# Designing a Minibinder Against an HU Domain-Containing Protein

Target, an HU domain-containing protein from Chloroflexota: MAPRIKAINAYRPRVEQGNTVQKPELVRALSRATGLVEGSIDQSNKELRDHIIEYCRAGRAVKVEGLGTFTPSIDLDGVLAIHFRPDPALNYGINVPGTFSGTIINREFIGYTSEDLVEYWNEQHPEDPVVIND
Starting binder, a 76-residue minibinder: GHFPNPGDEFVLKVAKEELEEEAEKKKKKGKYTAEDESILAAGMEVIEKLKTTPYTDEEFERAVAELTSLIERLMQ

Predicted starting complex, target first:
């Protein structure tokens, strides 16, 4: 007998993760897009980081329009942390029709429910079925 | 590494539910042992680690395989 998680994870759609864009690549892309020298972009990013820390030290959230909001919090031990909430505009941007250029693993299973994935697993793996009802 | 995206969060939610469901079934049948308690705790620890520590896709798949094995042991 197989757990439900085994069937679901085998067939669920997911984005294949590529290599992370590092600072040199991002700064270069921004320089090309803006016409600003890379050094000015790098310094602006450093200053943004420092000012987010400074405002959060004052108990003030920082909203970066189109990107998200940085909010300070404190735990029971008195340890401060910054939480980041992405702006919904980012999700709208990556879902513009026809613009996604990455790889989606299990693309054919987009639209399947958990129950559909379990049924498909059971069809493909009759030797190790998921029990649907106890 | 990365933190859980919505798809990974859903898988972790299902894993947690299955761990709890299988443990509860054993309790109702009077078959729940100290070993089963350790298995449940181990599964919850794997889930918590994934929520608090960045991971690669490969590390996530290994963690799901571990969670699958722990659930299978509870199903015994």
């Amino acid at each position: 007998m197989a757990p439900r998680i085994k069937a679901i994870n085998a067939y669920r759609p997911r984005v294949e993760q590529g290599n992370t864009v590092q600072k040199p690549e991002l700064v270069r892309a921004l320089s090309r897009a803006t016409g600003l020298v890379e050094g000015s972009i790098d310094q602006s990013n450093k200053e943004l980081r420092d000012h987010i820390i400074e405002y959060c030290r004052a108990g003030r959230a920082v909203k970066v329009e189109g990107l998200g909001t940085f909010t300070p919090s404190i735990d029971l031990d008195g340890v401060l942390a910054i939480h980041f909430r992405p702006d919904p505009a980012l999700n709208y941007g990556i879902n513009v029709p026809g613009t996604f250029s990455g790889t989606i693993i299990n693309r054919e299973f987009i639209g399947y429910t958990s129950e559909d994935l379990v049924e498909y697993w059971n069809e493909q793996h009759p030797e190790d079925p998921v029990v649907i009802n106890d | 590494g990365h933190f859980p995206n919505p798809g990974d969060e859903f898988v972790l939610k299902v894993a947690k539910e299955e761990l709890e469901e299988e443990a509860e079934k054993k309790k109702k049948k009077g078959k729940y042992t100290a070993e089963d308690e350790s298995i449940l705790a181990a599964g919850m620890e794997v889930i918590e680690k994934l929520k608090t520590t960045p991971y690669t896709d490969e590390e996530f798949e290994r963690a799901v395989a571990e969670l699958t094995s722990l659930i299978e042991r509870l199903m015994q």

HU proteins are best known as small bacterial DNA-binding proteins. The site on this one combines a helix carrying Arg4, Ile5, Lys6 and Asn9 with loops that supply Met1, Pro3, Arg12, Arg14, Val15, Glu16, Gln17, Ile105 and Asp128. It is rich in positive charge, with greasy patches between.

The binder met it with helices 1 and 3. On helix 1, binder Asp8 and Glu21 formed salt bridges with the target's Arg12 and Arg4, while binder Phe10, Val11 and Val14 covered its isoleucines. On helix 3, binder Glu61 and Glu72 paired with the target's Arg14 and Lys6, and binder Ile71 and Met75 lay against its Pro3.

Every structure and every outcome below was computed, not measured, so each effect on binding is a prediction. Each variant is compared with the baseline, the best design so far.

## G7Q/E18Y/D57Y/M75A

G7Q, E18Y, D57Y and M75A together were far inferior by the score, and the starting design remained the baseline. Binder Glu18, on helix 1, had touched the target's Pro3 and Arg4 and hydrogen-bonded to the backbone of Arg4 and Ile5. Binder Asp57 had rested on Gln17, and Met75 on Met1 and Pro3. The variant had no reliable modelled placement, so its new contacts cannot be read. Two bulky tyrosines may have fitted poorly, but no single mutation can be blamed.

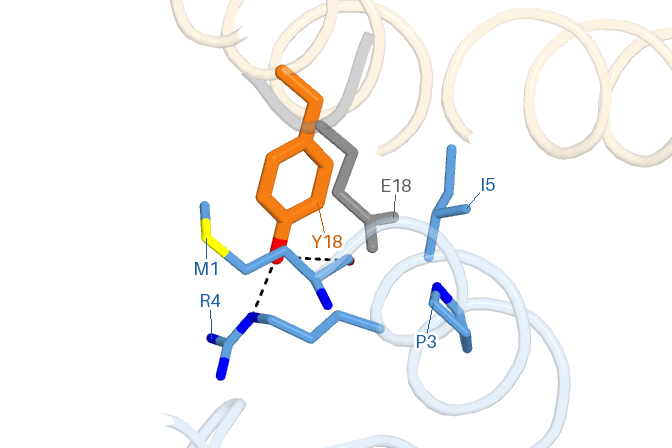
Close-up of E18Y, with the old side chain gray, the new one orange, and target residues Met1, Pro3, Arg4 and Ile5 blue. Only one of the repeated predictions is pictured each time, with dashes for its possible hydrogen bonds; the description keeps to bonds found in a majority of the models.

## E61Q

The single mutation E61Q was predicted to boost binding and became the new baseline. On helix 3, Glu61 had hydrogen-bonded to the target's Asn9 and formed a salt bridge with its Arg14. Gln61 kept the first contact and lost the second, but binder Asp57 now paired with Arg14. A neutral amide probably suits polar Asn9, with a neighbor left to answer the arginine's charge.

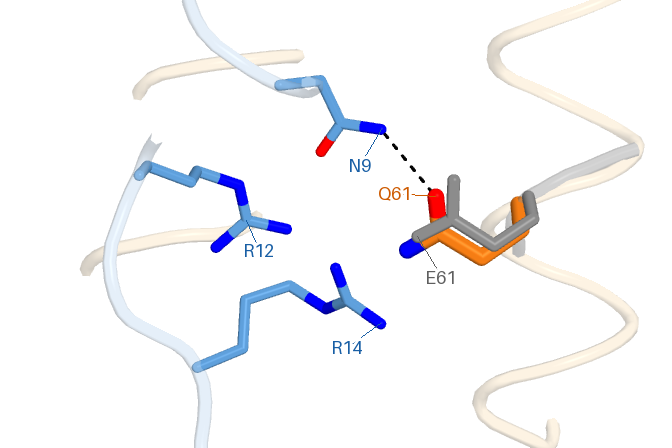
Close-up of E61Q with target residues Asn9, Arg12 and Arg14.

## D8M/V11F

Pairing D8M with V11F gave a variant inferior by the score, so the E61Q design stayed the baseline. Both positions are on helix 1. Phe11 reached the target's Ile5, Ile8, Asn9 and Arg12, where Val11 had touched only Arg12. Met8, however, lost Asp8's salt bridge with Arg12. That missing charge pair may have outweighed the added greasy contact, though the two mutations were not tested apart.

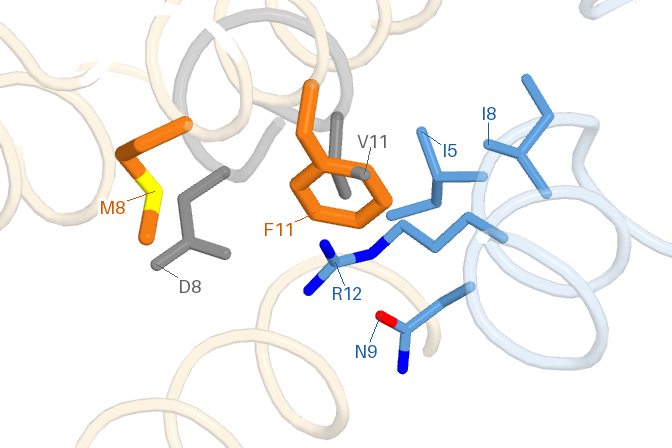
Close-up of V11F and D8M with target residues Ile5, Ile8, Asn9 and Arg12.

## D8Q/E18T/K25R/E72H

With D8Q, E18T, K25R and E72H combined, binding was predicted to diminish greatly, and the baseline was kept. Gln8 and Thr18 made only slight contact with the target's Arg12 and Arg4. His72, on helix 3, gave up Glu72's salt bridge with Lys6 for contact with Met1, including a hydrogen bond to its backbone. Arg25 did gain a salt bridge with Asp134. Three of the four mutations removed acids facing a basic site, a likely reason for the drop.

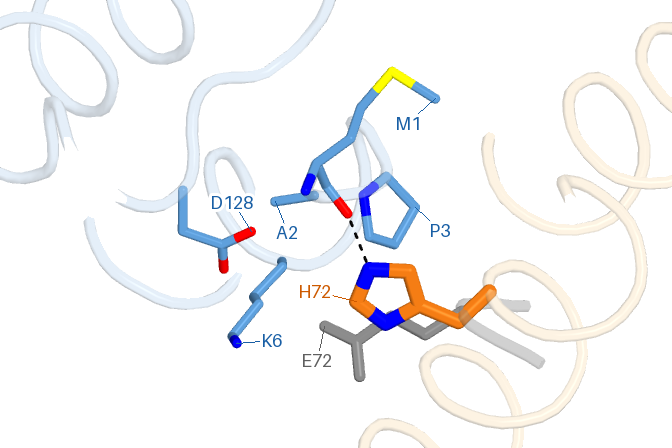
Close-up of E72H with target residues Met1, Ala2, Pro3, Lys6 and Asp128.

## F10L/S38R

F10L and S38R together were superior by the score and were carried forward. On helix 1, Phe10 had lain against the target's Ile8 and Ser114, and the smaller Leu10 only grazed them. Position 38, on helix 2, had no steady target contact before or after. Elsewhere, binder Glu17 gained a salt bridge with Arg4, which may have helped, but the contacts do not show which mutation mattered.

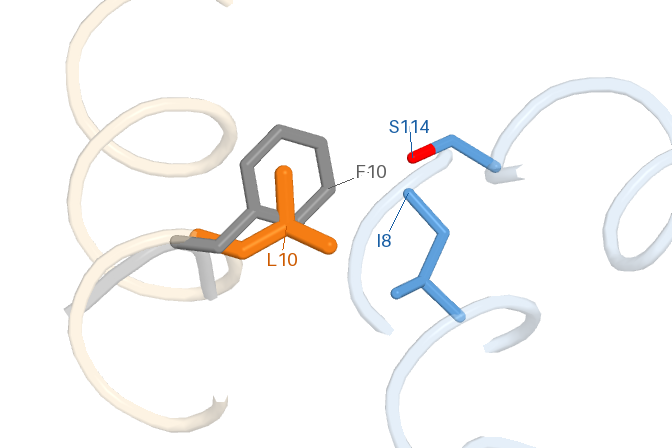
Close-up of F10L with target residues Ile8 and Ser114.

## E21L/Q61I/V64M/M75W

The variant joining E21L, Q61I, V64M and M75W was far inferior by the score, leaving the baseline unchanged. Trp75, near the end of helix 3, touched the target's Met1, Ala2 and Pro3, more than Met75 had. Yet Leu21 lost the salt bridge with Arg4, Ile61 lost the hydrogen bond to Asn9, and Met64 made weaker contact with Asn9 than Val64 had. Greasy side chains cannot replace such polar partners, which probably contributed.

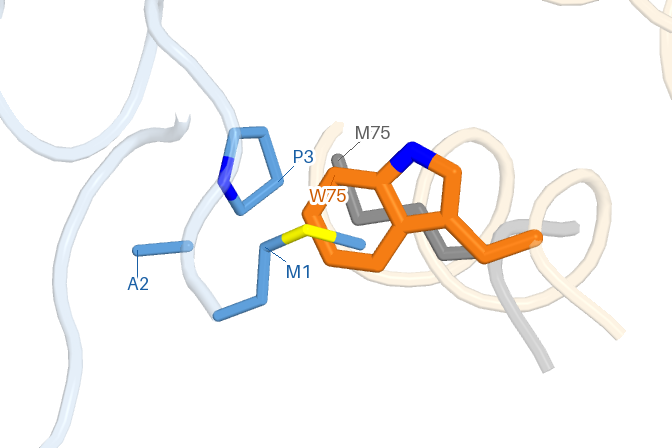
Close-up of M75W with target residues Met1, Ala2 and Pro3.

## G7D/V14E/E18D/Q61Y

Combining G7D, V14E, E18D and Q61Y was predicted to boost binding, and this variant became the baseline. On helix 1, Glu14 gave up Val14's contact with the target's Ile8 but gained a salt bridge with Arg4. Asp18 lost Glu18's hydrogen bonds to the target backbone, and Asp7, like Gly7, only brushed Arg12. On helix 3, Tyr61 lay against Asn9 and Arg14, and its backbone hydrogen-bonded to Asn9. The new charge pair and the aromatic surface are plausible sources of the gain, but the four mutations came together.

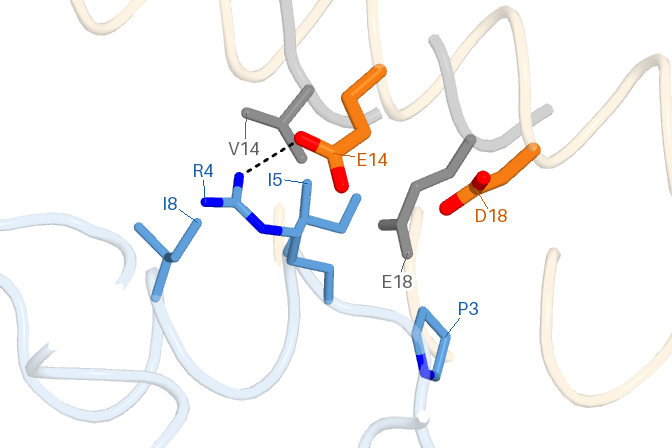
Close-up of V14E and E18D with target residues Pro3, Arg4, Ile5 and Ile8.

## Y61M/A65M

Y61M with A65M was far inferior by the score, so the baseline held. Tyr61 had covered the target's Asn9 and Arg14, while Ala65, one helical turn on, had lightly touched Asn9. The model found no dependable placement for the variant. Methionine lacks tyrosine's aromatic ring, which may matter beside Arg14, but A65M also added bulk and its share is unknown.

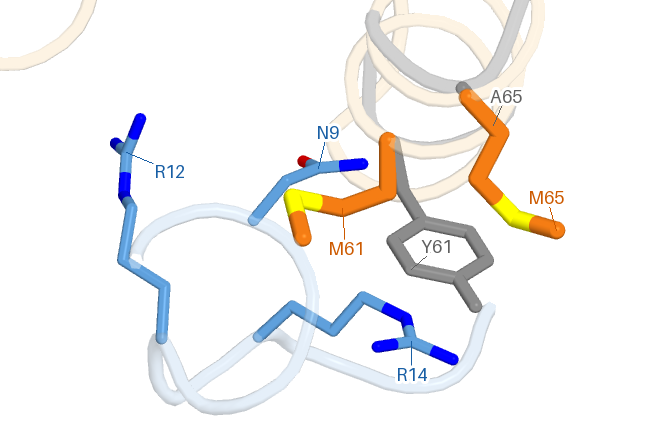
Close-up of Y61M and A65M, the variant laid onto the earlier design's pose, with target residues Asn9, Arg12 and Arg14.

## Y61Q

On its own, Y61Q was predicted to diminish binding greatly, and Tyr61 stayed in the baseline. Gln61 hydrogen-bonded to the target's Asn9 but no longer touched Arg14, and binder Asp57 lost its contact with Arg14 too. Glutamine had improved on glutamate here in an earlier baseline, yet it fell well short of tyrosine. Its smaller, non-aromatic side chain probably covers less of the arginine.

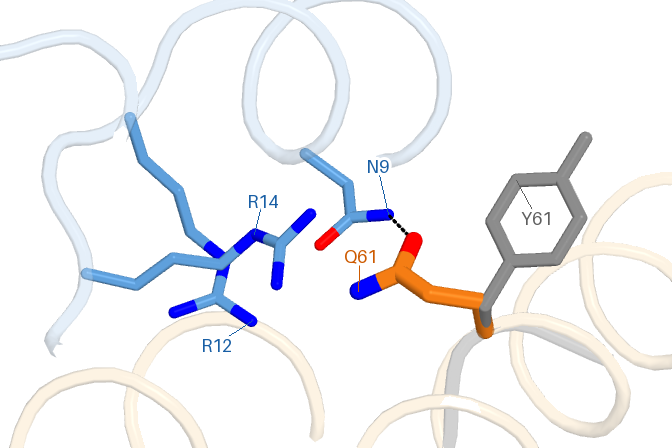
Close-up of Y61Q, the old binder laid onto the new pose, with target residues Asn9, Arg12 and Arg14.

## D18G/E58Q

D18G and E58Q made a variant far inferior by the score, and neither was kept. On helix 3, Glu58 had formed a salt bridge with the target's Arg14 and touched Glu16, whereas Gln58 had no steady contact. Gly18 also lost Asp18's slight touch on Pro3. Neutral glutamine cannot pair with Arg14's charge, a likely part of the loss, though D18G may have added to it.

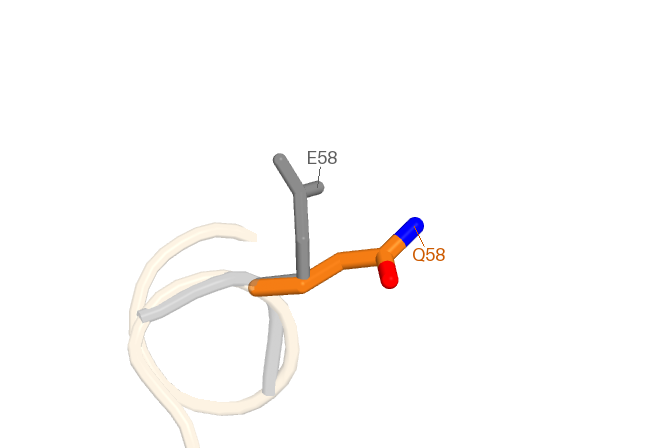
Close-up of E58Q, the old binder laid onto the new pose, with no target residue close enough to be drawn.

## E72F

The lone mutation E72F was predicted to diminish binding greatly, so Glu72 was retained. This helix 3 residue had touched the target's Pro3 and Lys6 and formed a salt bridge with Lys6, despite sitting near the like charge of Asp128. Phe72 made no steady contact, and binder Met75 lost its hold on Met1. An uncharged ring cannot answer the lysine, which probably explains much of the fall.

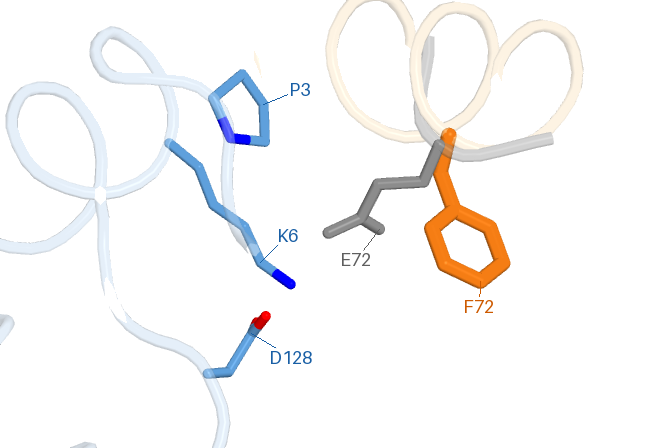
Close-up of E72F with target residues Pro3, Lys6 and Asp128.

## D57S/E58D

Trimming two neighbors on helix 3, D57S and E58D, gave a variant inferior by the score, and the baseline stood. Ser57 kept the hydrogen bond to the backbone of the target's Val15 but lost contact with Arg14. Asp58 kept the salt bridge with Arg14 but no longer touched Glu16. Both new side chains are smaller, so reduced coverage is a reasonable explanation, without separating the two.

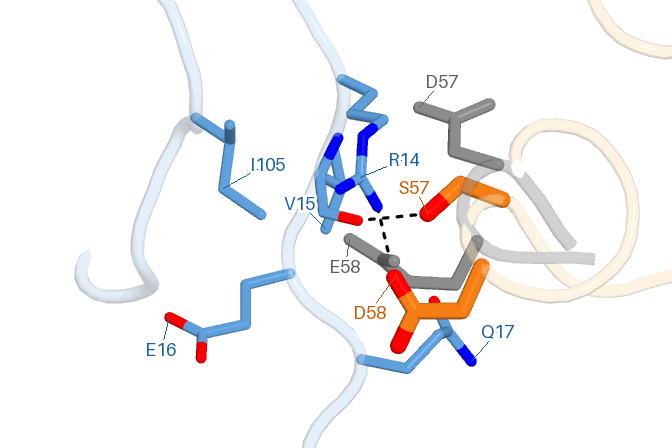
Close-up of E58D and D57S with target residues Arg14, Val15, Glu16, Gln17 and Ile105.

## E14A/R38E/Y61D/T68E

The combination of E14A, R38E, Y61D and T68E was far inferior by the score and was set aside. In the baseline, Glu14 paired with the target's Arg4, Tyr61 covered Asn9 and Arg14, and Thr68 touched Ile5 and Lys6. Arg38 had no steady contact. The variant's placement was too uncertain to interpret. Losing Glu14's charge and Tyr61's ring at once may have hurt, but the contributions cannot be divided.

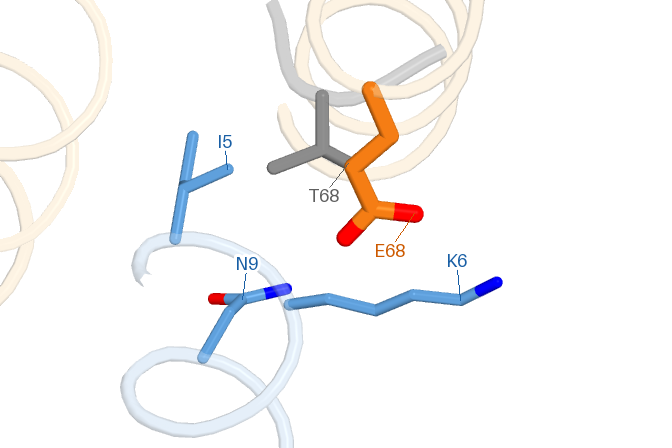
Close-up of T68E with target residues Ile5, Lys6 and Asn9.

## E72R

Reversing the charge with E72R alone was predicted to diminish binding greatly, and the baseline did not change. Glu72 had paired with the target's Lys6. No trustworthy placement emerged for the variant, so Arg72's own contacts are unknown. Two positive side chains repel, which probably made arginine a poor partner for this lysine, even with acidic Asp128 nearby.

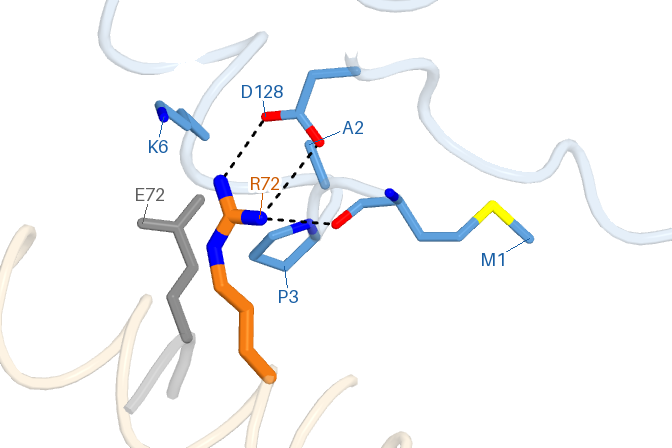
Close-up of E72R with target residues Met1, Ala2, Pro3, Lys6 and Asp128.

## E14V/I71V

E14V plus I71V was far inferior by the score, and the baseline persisted. Val14 touched the target's Arg4, Ile5 and Ile8 but lost Glu14's salt bridge with Arg4. Val71, on helix 3, still met Pro3. Binder Asp18 even gained hydrogen bonds to the backbone of Arg4 and Ile5. The lost charge pair is a plausible cause, but the contacts do not fully explain so large a drop.

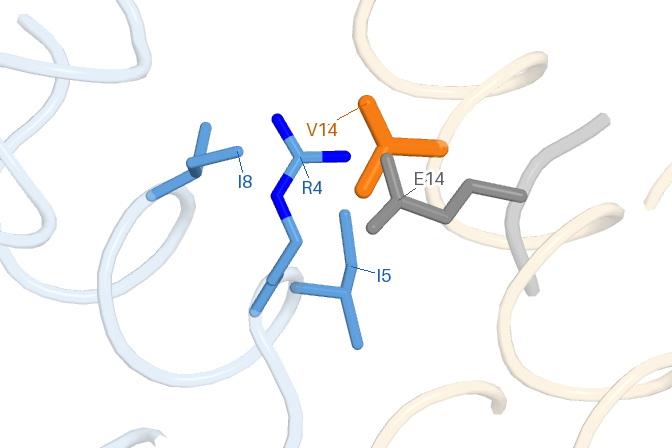
Close-up of E14V with target residues Arg4, Ile5 and Ile8.

## E58W/F60E

Together, E58W and F60E were predicted to diminish binding greatly, and neither entered the baseline. Trp58 only skimmed the target's Arg14, losing Glu58's salt bridge and its contact with Glu16. Glu60 gained a salt bridge with Arg12, but the whole binder shifted, and Glu14 and Thr68 lost contact with Ile5. Large, uncharged tryptophan was probably a poor substitute beside Arg14, though F60E may also have contributed.

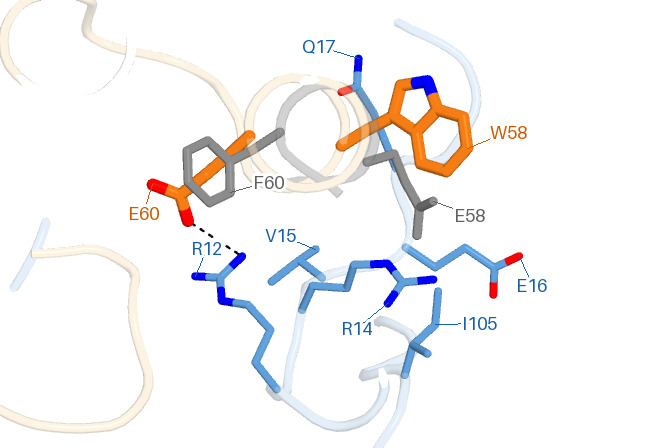
Close-up of E58W and F60E with target residues Arg12, Arg14, Val15, Glu16, Gln17 and Ile105.

## E14V/Y61D

The E14V and Y61D pair was far inferior by the score, so Glu14 and Tyr61 both stayed. Val14 again touched the target's Arg4, Ile5 and Ile8 without a salt bridge. Asp61 formed one with Arg14 but lost Tyr61's contacts with Asn9. The binder also shifted, and Asp57 lost Arg14 and Val15. Small, charged aspartate probably cannot supply tyrosine's broad surface, though E14V clouds the reading.

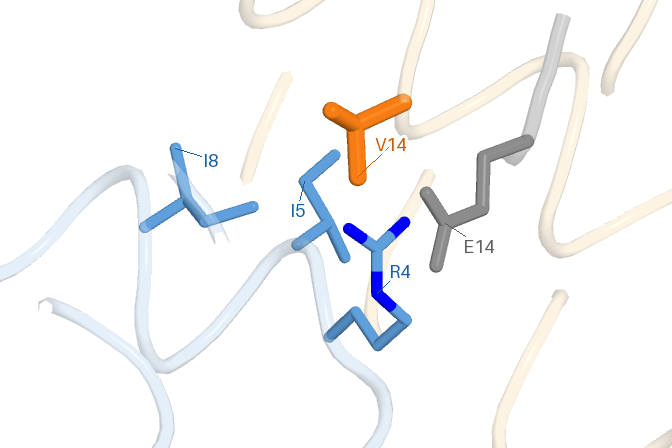
Close-up of E14V with target residues Arg4, Ile5 and Ile8.

## E14K/A15K/D18A/E58K

E14K, A15K, D18A and E58K in one variant were predicted to diminish binding greatly, and the baseline was unaltered. Glu14 and Glu58 had paired with the target's Arg4 and Arg14, while Ala15 and Asp18 had made slight contact with Ile5 and Pro3. The variant had no placement firm enough to read. Lysines facing arginines would be expected to repel, a probable contributor to the loss.

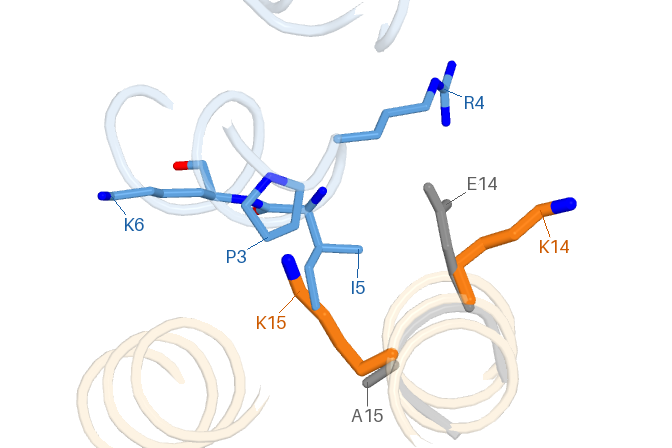
Close-up of E14K and A15K, the variant laid onto the earlier design's pose, with target residues Pro3, Arg4, Ile5 and Lys6.

## The best design

The best design overall was the G7D/V14E/E18D/Q61Y variant, which also carried F10L and S38R. It was far superior to the starting design by the score.

Final binder: GHFPNPDDELVLKEAKEDLEEEAEKKKKKGKYTAEDERILAAGMEVIEKLKTTPYTDEEFYRAVAELTSLIERLMQ

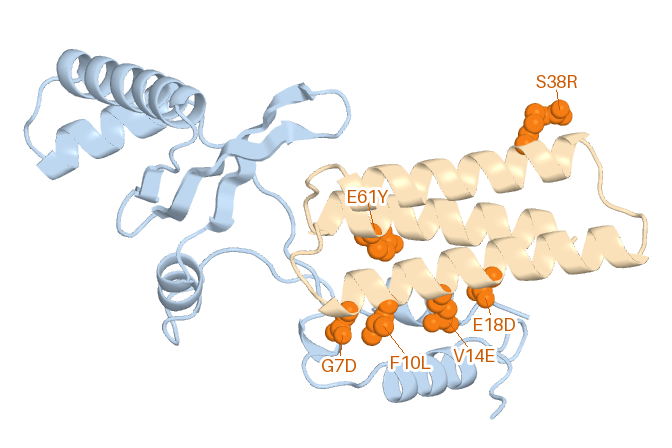
The whole final complex, with the target pale blue, the binder pale orange, and the side chains that differ from the start as orange spheres.

## What this target wants from a binder

The predictions favor acids on the binder opposite the target's basic residues. The clearest case is position 72, where glutamate pairs with Lys6 and both phenylalanine and arginine, each tested alone, did far worse. Glutamate at 14 facing Arg4, glutamate at 58 facing Arg14, and aspartate at 8 facing Arg12 fit the same pattern, but their replacements were always tested alongside other mutations.

Position 61 favors a broad aromatic side chain against Asn9 and Arg14. Glutamine beat glutamate there, and tyrosine then clearly beat glutamine when that swap was tested alone. Asp57 beside it appears useful for reaching Arg14 and the backbone of Val15.

Around these polar contacts, modest greasy residues suit the rest of the site: Val11 near Ile5, Val64 near Asn9, and Ile71 and Met75 near Pro3. Larger side chains at 11, 64 and 75 added no demonstrated benefit, though never in isolation.

The predictions advise against placing positive charge opposite Arg4, Lys6 or Arg14, and against trading a salt bridge for greasy contact. More contacts did not reliably mean a better prediction, and whether any of these designs truly binds remains unknown.